# Mutating an antibody Fv against an AbiEii/AbiGii family protein

The target is a nucleotidyl transferase of the AbiEii/AbiGii toxin family from the Terrabacteria group, possibly a single domain of the protein. The site spans helical surface and adjoining loops, mixing charged and hydrophobic side chains. Every structure and every effect on binding described here comes from computation, not experiment.

Target sequence: MFVNSDFSDLLRLFNANQVKYLVIGGYALIQYAEPRYTTDLDLWINADASNAQAVYRALREFGAPLADLTAADFAQEGYFYQMGVPPVRVDILMDIPGAIFAEAWPRRMEVDFDGLLAPFIARQDLIAAKRAAGRPQDLL

Starting Fv: VH: EVQLVESGGGLVQPGGSLRLSCAASGFILISYQGHWVRQSPGKGLEWVARIIVRIGSIRYADSVKGRFTISADTSKNTAYLQMNSLRAEDTAIYYCSRAEFEDGNGLMYWGQGTLVTVSS VL: DIQMTQSPILLSASVGDRVTITCRASQDISNNLAWYQQRTNGSPRLLIYSATKLFSGVPSRFSGSRSGTDFTLTISSLQPEDEADYYCQQGTYRSLTFGAGTKVEIK

The two are predicted to dock like this:
């Protein structure tokens, strides 16, 4: 799996700060389906107050553009954070449709992501979330 | 009070080596990125290297890659720049700086600089 | 690498004048641009971050703006203490790039 080193740095910082997160989206699809091109890193975080502080700390150490955001912004369900410009884009989602983080977390799969272990959403949870989103390309 | 103090500059011959230090106070270095930026006559400010201290992740400018090594010692709250195979074009004032991105991009804190002169 | 084209290289103006300095990025950098002031014998000082946001303690006569990949630093009424070199800088978590600088002189 070809991975931008900025993504590996971010995930190393998430791990070092004990962030609870799951890799979703394109990289999770590559893990369970045919290889395909992706330029985005999509992360689903546990949006409770203590994990939000860990996320914020990791993003600050990474050098992410946080502008006027605070740790509390990473605990707000229904919102997401984006950073980067092409060809490197990161999305951090506080929730996803059709899934509950506390239920998905114990089913996580630890995957080798450019020489580090990263937790991925389980196949069944990915399928459920794509069906709940209802977009045709999500079902492919 | 946040302070960064560079030291270790001096006169050195081409091909020689120097080690610069950046002593940090008023904050814990492991929670931030360390940067080195140099300034020479005619070229202005040039970014040299940065380290994400917690994970030891490093990037260099192409002009110094393979010759310079950035590091940090968290027990001494100090960052370093080891400069090897020095060239005349490395002559500059070297600043260490701390990136802070809580309110956006930018290098918020700068030391006073230390002069490195590379000549025969 | 992202190139930052800064202009002018030299600007001579009178106290009270409105001064503008521009930087153009070679590609999209979002609003991840900072402006610095450096007085003679001083270290660089952050003025503007995130393209438009005034850093704490910087006089309100300084402002920044963005139009696409074009960025402008404005001094609304030049003061004697504003005689300095000015630099733009792109980047956040990858490599950083500075503009070549603009020397601002008081006539």
């Amino acid at each position: 799996m070809f991975v931008n080193s900025d993504f590996s740095d971010l995930l190393r910082l998430f791990n070092a700060n004990q962030v609870k997160y799951l890799v979703i989206g394109g990289y999770a699809l590559i893990q369970y389906a045919e290889p395909r091109y992706t330029t985005d890193l999509d992360l689903w975080i546990n949006a409770d107050a203590s994990n939000a502080q860990a996320v914020y700390r990791a993003l600050r150490e990474f050098g992410a553009p946080l502008a006027d955001l605070t740790a509390a912004d990473f605990a707000q369900e229904g919102y997401f954070y984006q950073m980067g410009v092409p060809p490197v884009r990161v999305d951090i989602l506080m929730d996803i449709p059709g899934a509950i983080f506390a239920e998905a977390w114990p089913r996580r799969m630890e995957v080798d992501f450019d020489g580090l272990l990263a937790p991925f959403i389980a196949r069944q949870d990915l399928i459920a979330a794509k069906r709940a989103a209802g977009r045709p390309q999500d079902l492919l | 009070e946040v302070q960064l103090v560079e030291s270790g500059g001096g006169l050195v011959q081409p091909g020689g080596s120097l080690r610069l230090s950046c002593a940090a106070s008023g904050f814990i270095l492991i929670s931030y990125q360390g940067h080195w930026v140099r300034q020479s006559p005619g070229k202005g400010l040039e970014w040299v290297a940065r380290i994400i201290v917690r994970i030891g992740s490093i990037r260099y400018a192409d002009s110094v890659k393979g010759r310079f090594t950035i590091s940090a010692d968290t027990s001494k709250n100090t960052a370093y720049l080891q400069m090897n195979s020095l060239r005349a074009e490395d002559t500059a004032i070297y600043y260490c700086s701390r990136a802070e991105f809580e309110d956006g991009n930018g290098l918020m804190y700068w030391g006073q600089g230390t002069l490195v002169t590379v000549s025969s | 690498d992202i190139q930052m084209t800064q202009s002018p290289i030299l600007l001579s103006a009178s106290v009270g004048d409105r001064v503008t300095i521009t930087c153009r990025a070679s590609q999209d950098i979002s609003n991840n641009l900072a402006w610095y002031q450096q007085r003679t014998n001083g270290s660089p000082r952050l003025l503007i971050y995130s393209a438009t946001k005034l850093f704490s303690g910087v006089p309100s006569r300084f402002s920044g703006s963005r139009s696409g990949t074009d960025f402008t630093l404005t001094i609304s009424s030049l003061q004697p203490e504003d005689e300095a070199d000015y630099y733009c800088q792109q980047g956040t978590y990858r490599s950083l790039t500075f503009g070549a600088g603009t020397k601002v002189e008081i006539k």

Numbering runs sequentially along each chain, without an antibody numbering scheme. The target's helical side includes D6, D9, L13, Y56, R60, E61 and F62, and its loops contribute G63 through L69, V85 and V88. Each mutant is compared with the parent sequence, the best design so far.

## Heavy-chain F101D and G104P, light-chain N32L

Introducing these mutations is predicted to lower affinity for the target. In CDR-H3, F101 rests on target G63, whereas D101 only grazes target R60. P104 exchanges glycine's faint contact with target A67 for packing against R60, and light-chain L32 sits more firmly on target P65 than the asparagine does.

The pose shifts, however. Heavy-chain Q33 loses its hydrogen bond to the target F62 backbone, and heavy-chain I52 and R54 leave target L13. These losses probably outweigh the new packing, and the parent sequence stays.

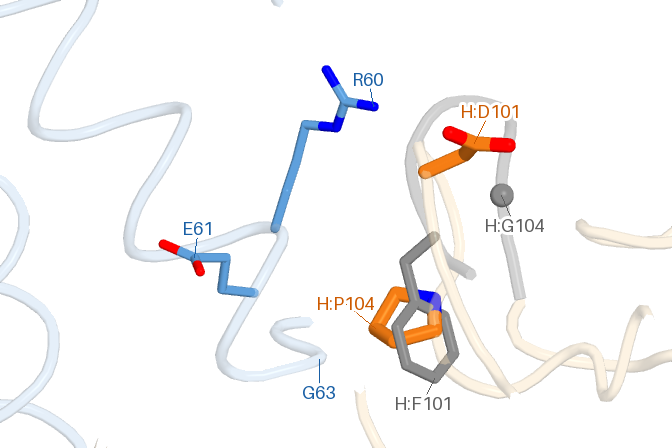
Heavy-chain F101D and G104P near target R60, E61 and G63, with the old binder laid onto the new pose (old side chains gray, new ones orange, target blue). Each close-up shows one of several predicted models, with close polar atoms joined by dashes; the text follows the consensus of the predictions, so the two can differ.

## Heavy-chain D103L and G104P, light-chain R94Q

The computed binding call for this mutant is a loss. L103 removes a negative charge near target D68 but finds no stable contact, while P104 lies against target P65. In CDR-L3, Q94 gives up arginine's salt bridge to target D6 and only brushes N4, S5 and D6. Heavy-chain F101 and light-chain Y93 both leave target G63, though Y93 gains V88. The cost cannot be assigned to one mutation, and none is kept.

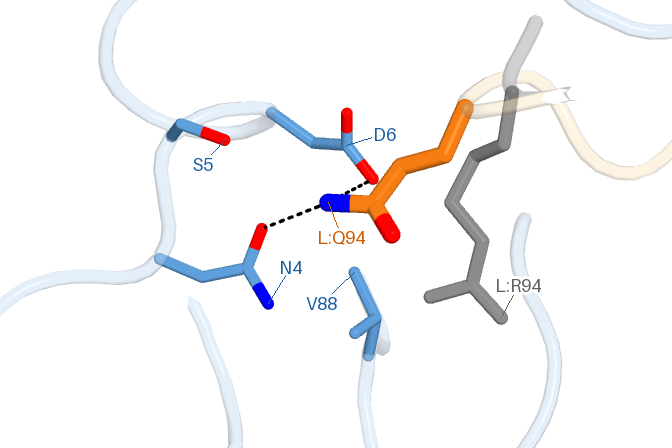
Light-chain R94Q beside target N4, S5, D6 and V88.

## Heavy-chain E102N and D103L

After E102N and D103L, the binder is expected to show a large loss in affinity relative to the parent sequence. E102 normally lies against target R60 and forms a salt bridge with it, which neutral asparagine cannot do. Removing D103 should ease repulsion from target D68, yet the mutant has no reliable placement, so its contacts offer no explanation. The pair is dropped.

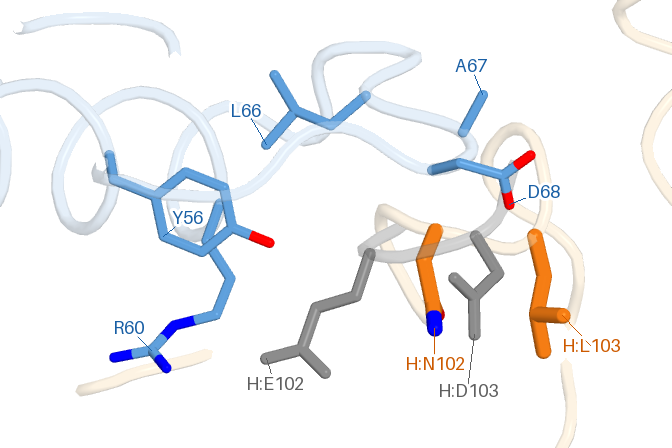
Heavy-chain E102N and D103L with target Y56, R60, L66, A67 and D68.

## Heavy-chain R54Y and F101Y, light-chain Y93D

This variant is predicted to be strongly affinity-lowering. In CDR-H2, R54 lies along target L13 and A16 and pairs its charge with E61, a pairing tyrosine cannot make. Y101 adds a hydroxyl to the ring that meets target G63. Light-chain D93 replaces a ring touching target D6, F62 and G63 with an acid that might repel D6. The complex cannot be modelled with confidence, so these remain possible causes, and the parent sequence stands.

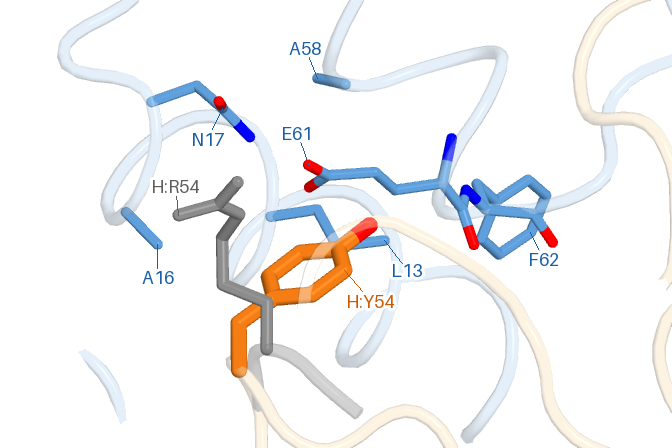
Heavy-chain R54Y laid onto the earlier design's pose, near target L13, A16, E61 and F62.

## Heavy-chain S57Y, light-chain D28L

Note on S57Y with D28L: predicted binding goes down sharply. Heavy-chain S57 hydrogen-bonds to target D9, and tyrosine would carry that hydroxyl much farther out. Light-chain D28 only skims target V85. No dependable pose emerges, and disruption at D9 is a plausible but unisolated cause. Both mutations are discarded.

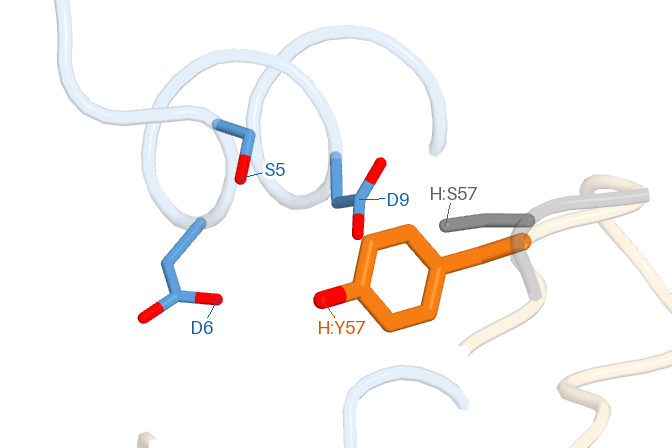
Heavy-chain S57Y laid onto the earlier design's pose, near target S5, D6 and D9.

## Heavy-chain I52V and F101L, light-chain Y93G

Under these mutations, modelled binding is far worse. Each shrinks a side chain that touches the target: heavy-chain I52 at L13, heavy-chain F101 at G63, and light-chain Y93 at D6, F62 and G63. The mutant's position is uncertain, perhaps because too much packing surface goes at once. The parent sequence is unchanged.

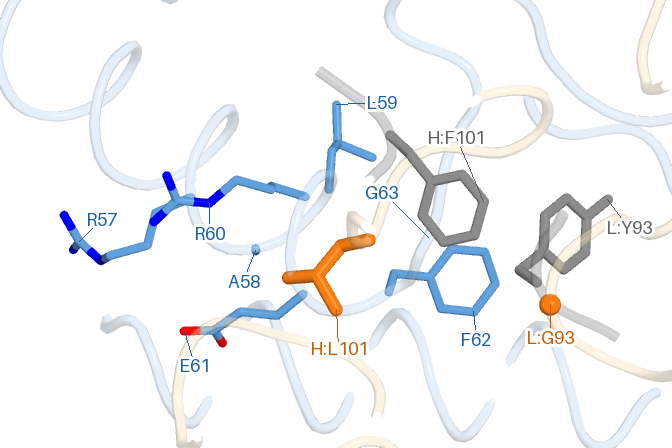
Heavy-chain F101L and light-chain Y93G laid onto the earlier design's pose, near target R60, E61, F62 and G63.

## Light-chain T92L and Y93G

Introducing T92L and Y93G is expected to lower affinity. L92 trades threonine's slight contacts with target G63 and P65 for an equally slight one with V85. G93 replaces none of the tyrosine's packing, and neighboring R94 loses its salt bridge to target D6. Heavy-chain I52 gains contact with target D9, but this apparently does not offset the weakened CDR-L3 interface. Neither mutation is retained.

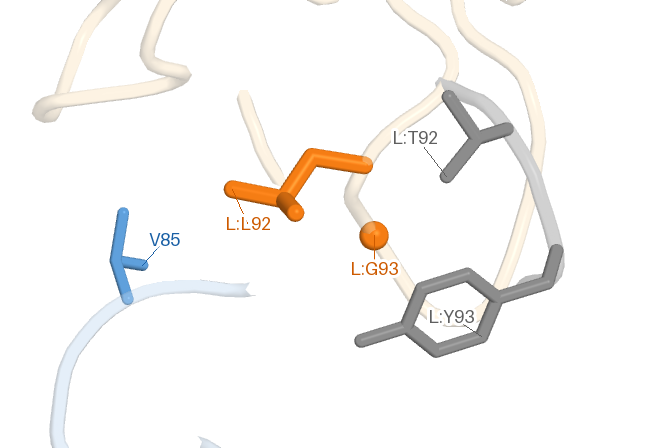
Light-chain Y93G and T92L near target V85, with the old binder laid onto the new pose.

## Heavy-chain E102Q and D103Q

The predicted binding call for E102Q with D103Q is a loss. Q102 exchanges the salt bridge and packing at target R60 for a hydrogen bond to target Y56. Q103 removes the like charge near target D68 without making a lasting contact. Heavy-chain I52 picks up target D9, while light-chain Y93 leaves G63. Here the Y56 bond seems insufficient to repay what is lost, so the parent sequence stays.

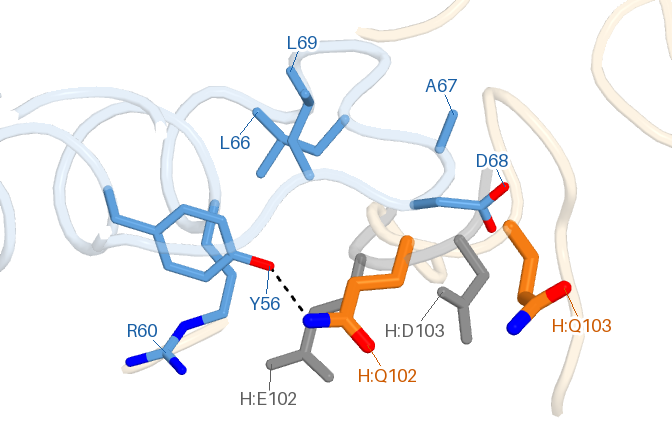
Heavy-chain E102Q and D103Q with target Y56, R60, A67 and D68.

## Heavy-chain S31Y and I52Y

After S31Y and I52Y, the binder is predicted to show a large drop in affinity against the parent sequence. S31, in CDR-H1, lightly touches target E61, and I52 rests on target L13. The larger rings may crowd the helical surface, although the pose is too uncertain to show this. The mutant is set aside.

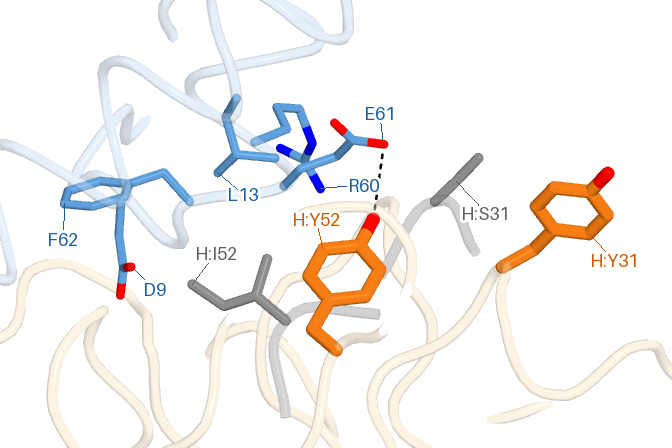
Heavy-chain I52Y and S31Y near target D9, L13, E61 and F62.

## Heavy-chain S57R, light-chain R94M

This variant is annotated, by prediction, as strongly affinity-lowering. Heavy-chain R57 might seem a natural partner for target D9, but it is much longer than the serine that bonds there. Light-chain M94 cannot keep the salt bridge to target D6. No trustworthy complex results. Together with S57Y, this hints that position 57 has little room, though neither mutation is tested alone. The parent sequence is kept.

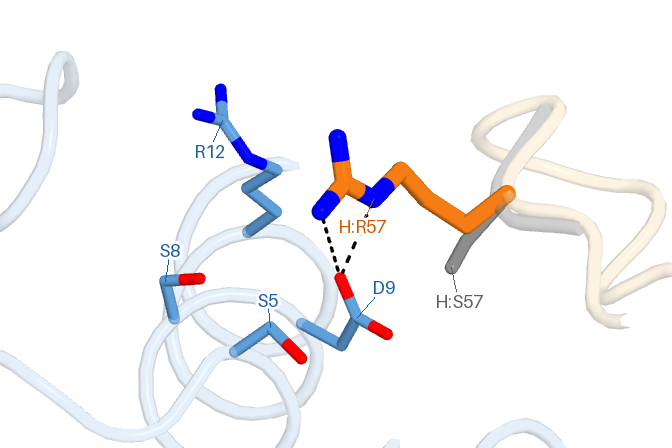
Heavy-chain S57R beside target S5, S8, D9 and R12.

## Heavy-chain S31R, Q33R and D103K

Note on these mutations: computed binding falls steeply. R31 could in principle pair with target E61, and K103 with target D68. R33, however, replaces the glutamine that hydrogen-bonds to the target F62 backbone, and the added positive charge may be unwelcome near target R60. Without a settled pose, the cause stays open, and nothing is carried forward.

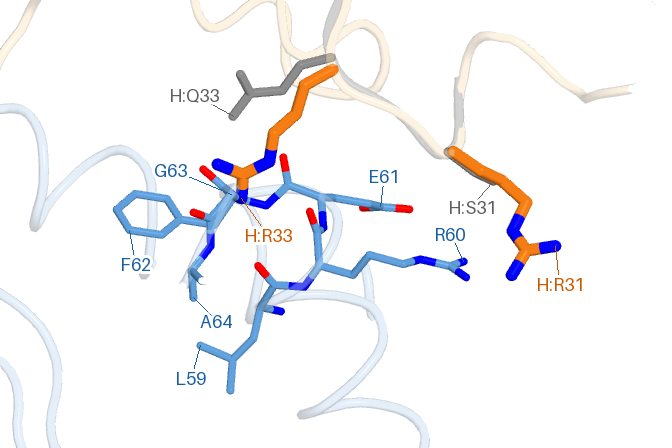
Heavy-chain Q33R and S31R laid onto the earlier design's pose, near target R60, E61, F62 and G63.

## Heavy-chain F101D, E102N and N105L

Under F101D, E102N and N105L, predicted binding is better. Position 101 moves from target G63 to lie against R60. N102 gives up the R60 salt bridge, hydrogen-bonds to target Y56 and makes a backbone-to-backbone bond with target A67. L105 lightly touches target G63, where asparagine has no steady contact, and light-chain Y93 shifts from G63 to V88.

F101D and E102N each appear in an earlier, poorer mutant, so context matters. One reading is that D101 keeps an acid beside R60 while N102 engages the target loop. All three mutations enter the parent sequence.

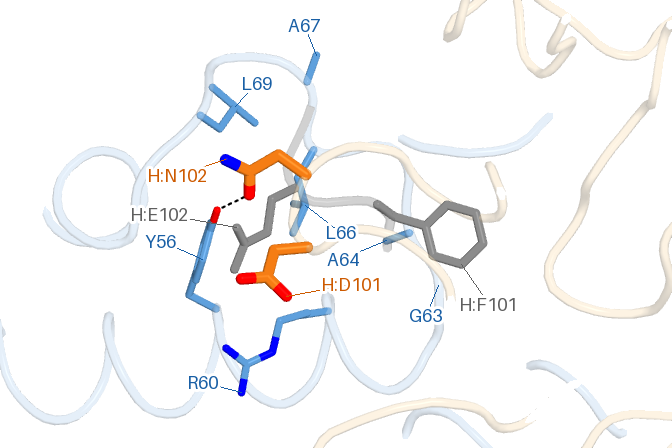
Heavy-chain E102N and F101D with target Y56, R60, G63 and A67.

## Heavy-chain R54L, light-chain S30N and Y93S

Introducing these mutations is predicted to lower affinity greatly. Heavy-chain L54 could still meet target L13 and A16, but cannot form the salt bridge with E61. Light-chain S93 lacks the ring that now touches target D6, F62 and V88, while light-chain S30 has only a marginal contact with V85 to lose. The mutant cannot be placed reliably. Positions 54 and 93 again change together, so their effects cannot be separated, and the parent sequence holds.

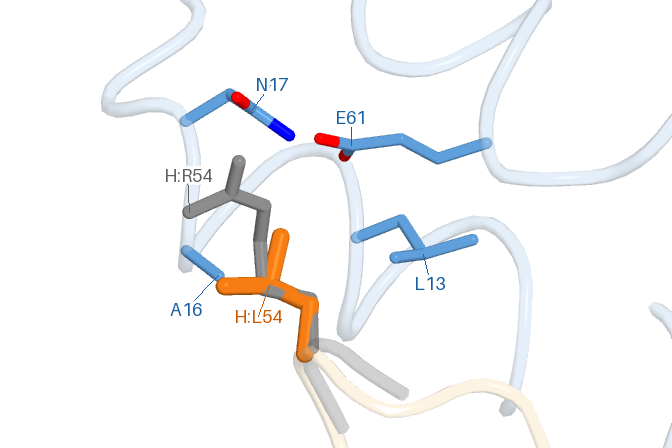
Heavy-chain R54L near target L13, A16, N17 and E61.

## Heavy-chain M108L, light-chain R94Q

The modelled binding call for M108L with R94Q is a gain. Neither methionine nor leucine at heavy-chain 108 contacts the target steadily. Light-chain Q94 loses the salt bridge to target D6 and keeps only a faint touch, while heavy-chain N102 gains a backbone-to-backbone hydrogen bond with target L66.

The mutated residues' own contacts do not explain the improvement, which may reflect a better-seated CDR-H3. The R94 salt bridge appears dispensable in this background. Both mutations join the parent sequence.

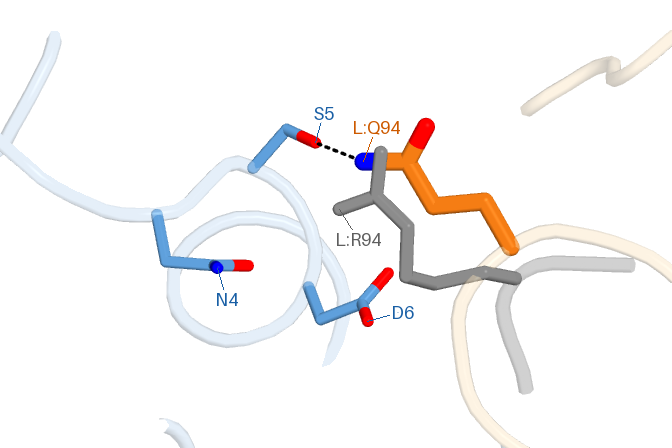
Light-chain R94Q with target N4, S5 and D6.

## Heavy-chain R59N and G104I

After R59N and G104I, the binder is expected to show a large loss in affinity relative to the parent sequence. R59 hydrogen-bonds to target S5 and forms a salt bridge with D6, and the short, neutral asparagine is unlikely to replace it. G104 now makes a backbone-to-backbone bond with target A64, which a branched isoleucine could hinder. The pose is unresolved and either mutation could be responsible, so neither is kept.

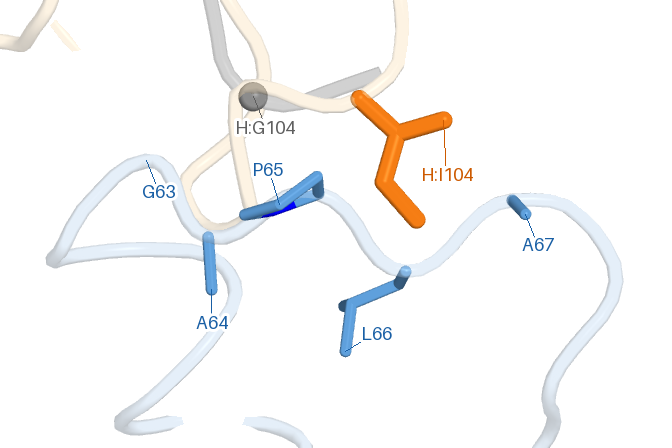
Heavy-chain G104I laid onto the earlier design's pose, beside target G63, A64, P65, L66 and A67.

## The final design and what the target wants

The best design carries heavy-chain F101D, E102N, N105L and M108L with light-chain R94Q. It is predicted to bind far better than the starting Fv, with a confidently modelled interface.

Final Fv: VH: EVQLVESGGGLVQPGGSLRLSCAASGFILISYQGHWVRQSPGKGLEWVARIIVRIGSIRYADSVKGRFTISADTSKNTAYLQMNSLRAEDTAIYYCSRAEDNDGLGLLYWGQGTLVTVSS VL: DIQMTQSPILLSASVGDRVTITCRASQDISNNLAWYQQRTNGSPRLLIYSATKLFSGVPSRFSGSRSGTDFTLTISSLQPEDEADYYCQQGTYQSLTFGAGTKVEIK

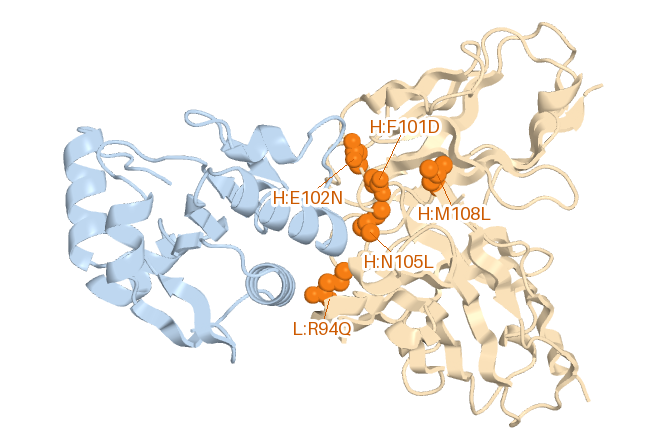
The whole final complex, with the target pale blue, the binder pale orange and side chains that differ from the start shown as orange spheres.

On the target's helices, the predictions favor the original heavy-chain contacts. Aliphatic I52 and I55 cover target L13, with I55 also reaching D9 and R12. Small, polar S57 bonds to D9, and the long, positive R54 and R59 pair with E61 and D6. Y32 lies against target R60, while the Q33 amide bonds to the backbone of E61 and F62.

On the target's loops, the predictions favor backbone hydrogen bonding from CDR-H3. A short amide at heavy-chain 102, accompanied by D101 and L105, engages target Y56, L66 and A67, and a glycine at 104 bonds to A64. An aromatic ring at light-chain 93 covers target V88.

Since every mutant combines mutations, the warnings are tentative. The predictions disfavor resizing heavy-chain 52, enlarging 57, removing the arginines at 54 or 59, replacing G104, adding several positive charges across CDR-H1 and CDR-H3, or shrinking light-chain Y93. Removing the like charge at heavy-chain D103 brings no predicted gain in any combination tried.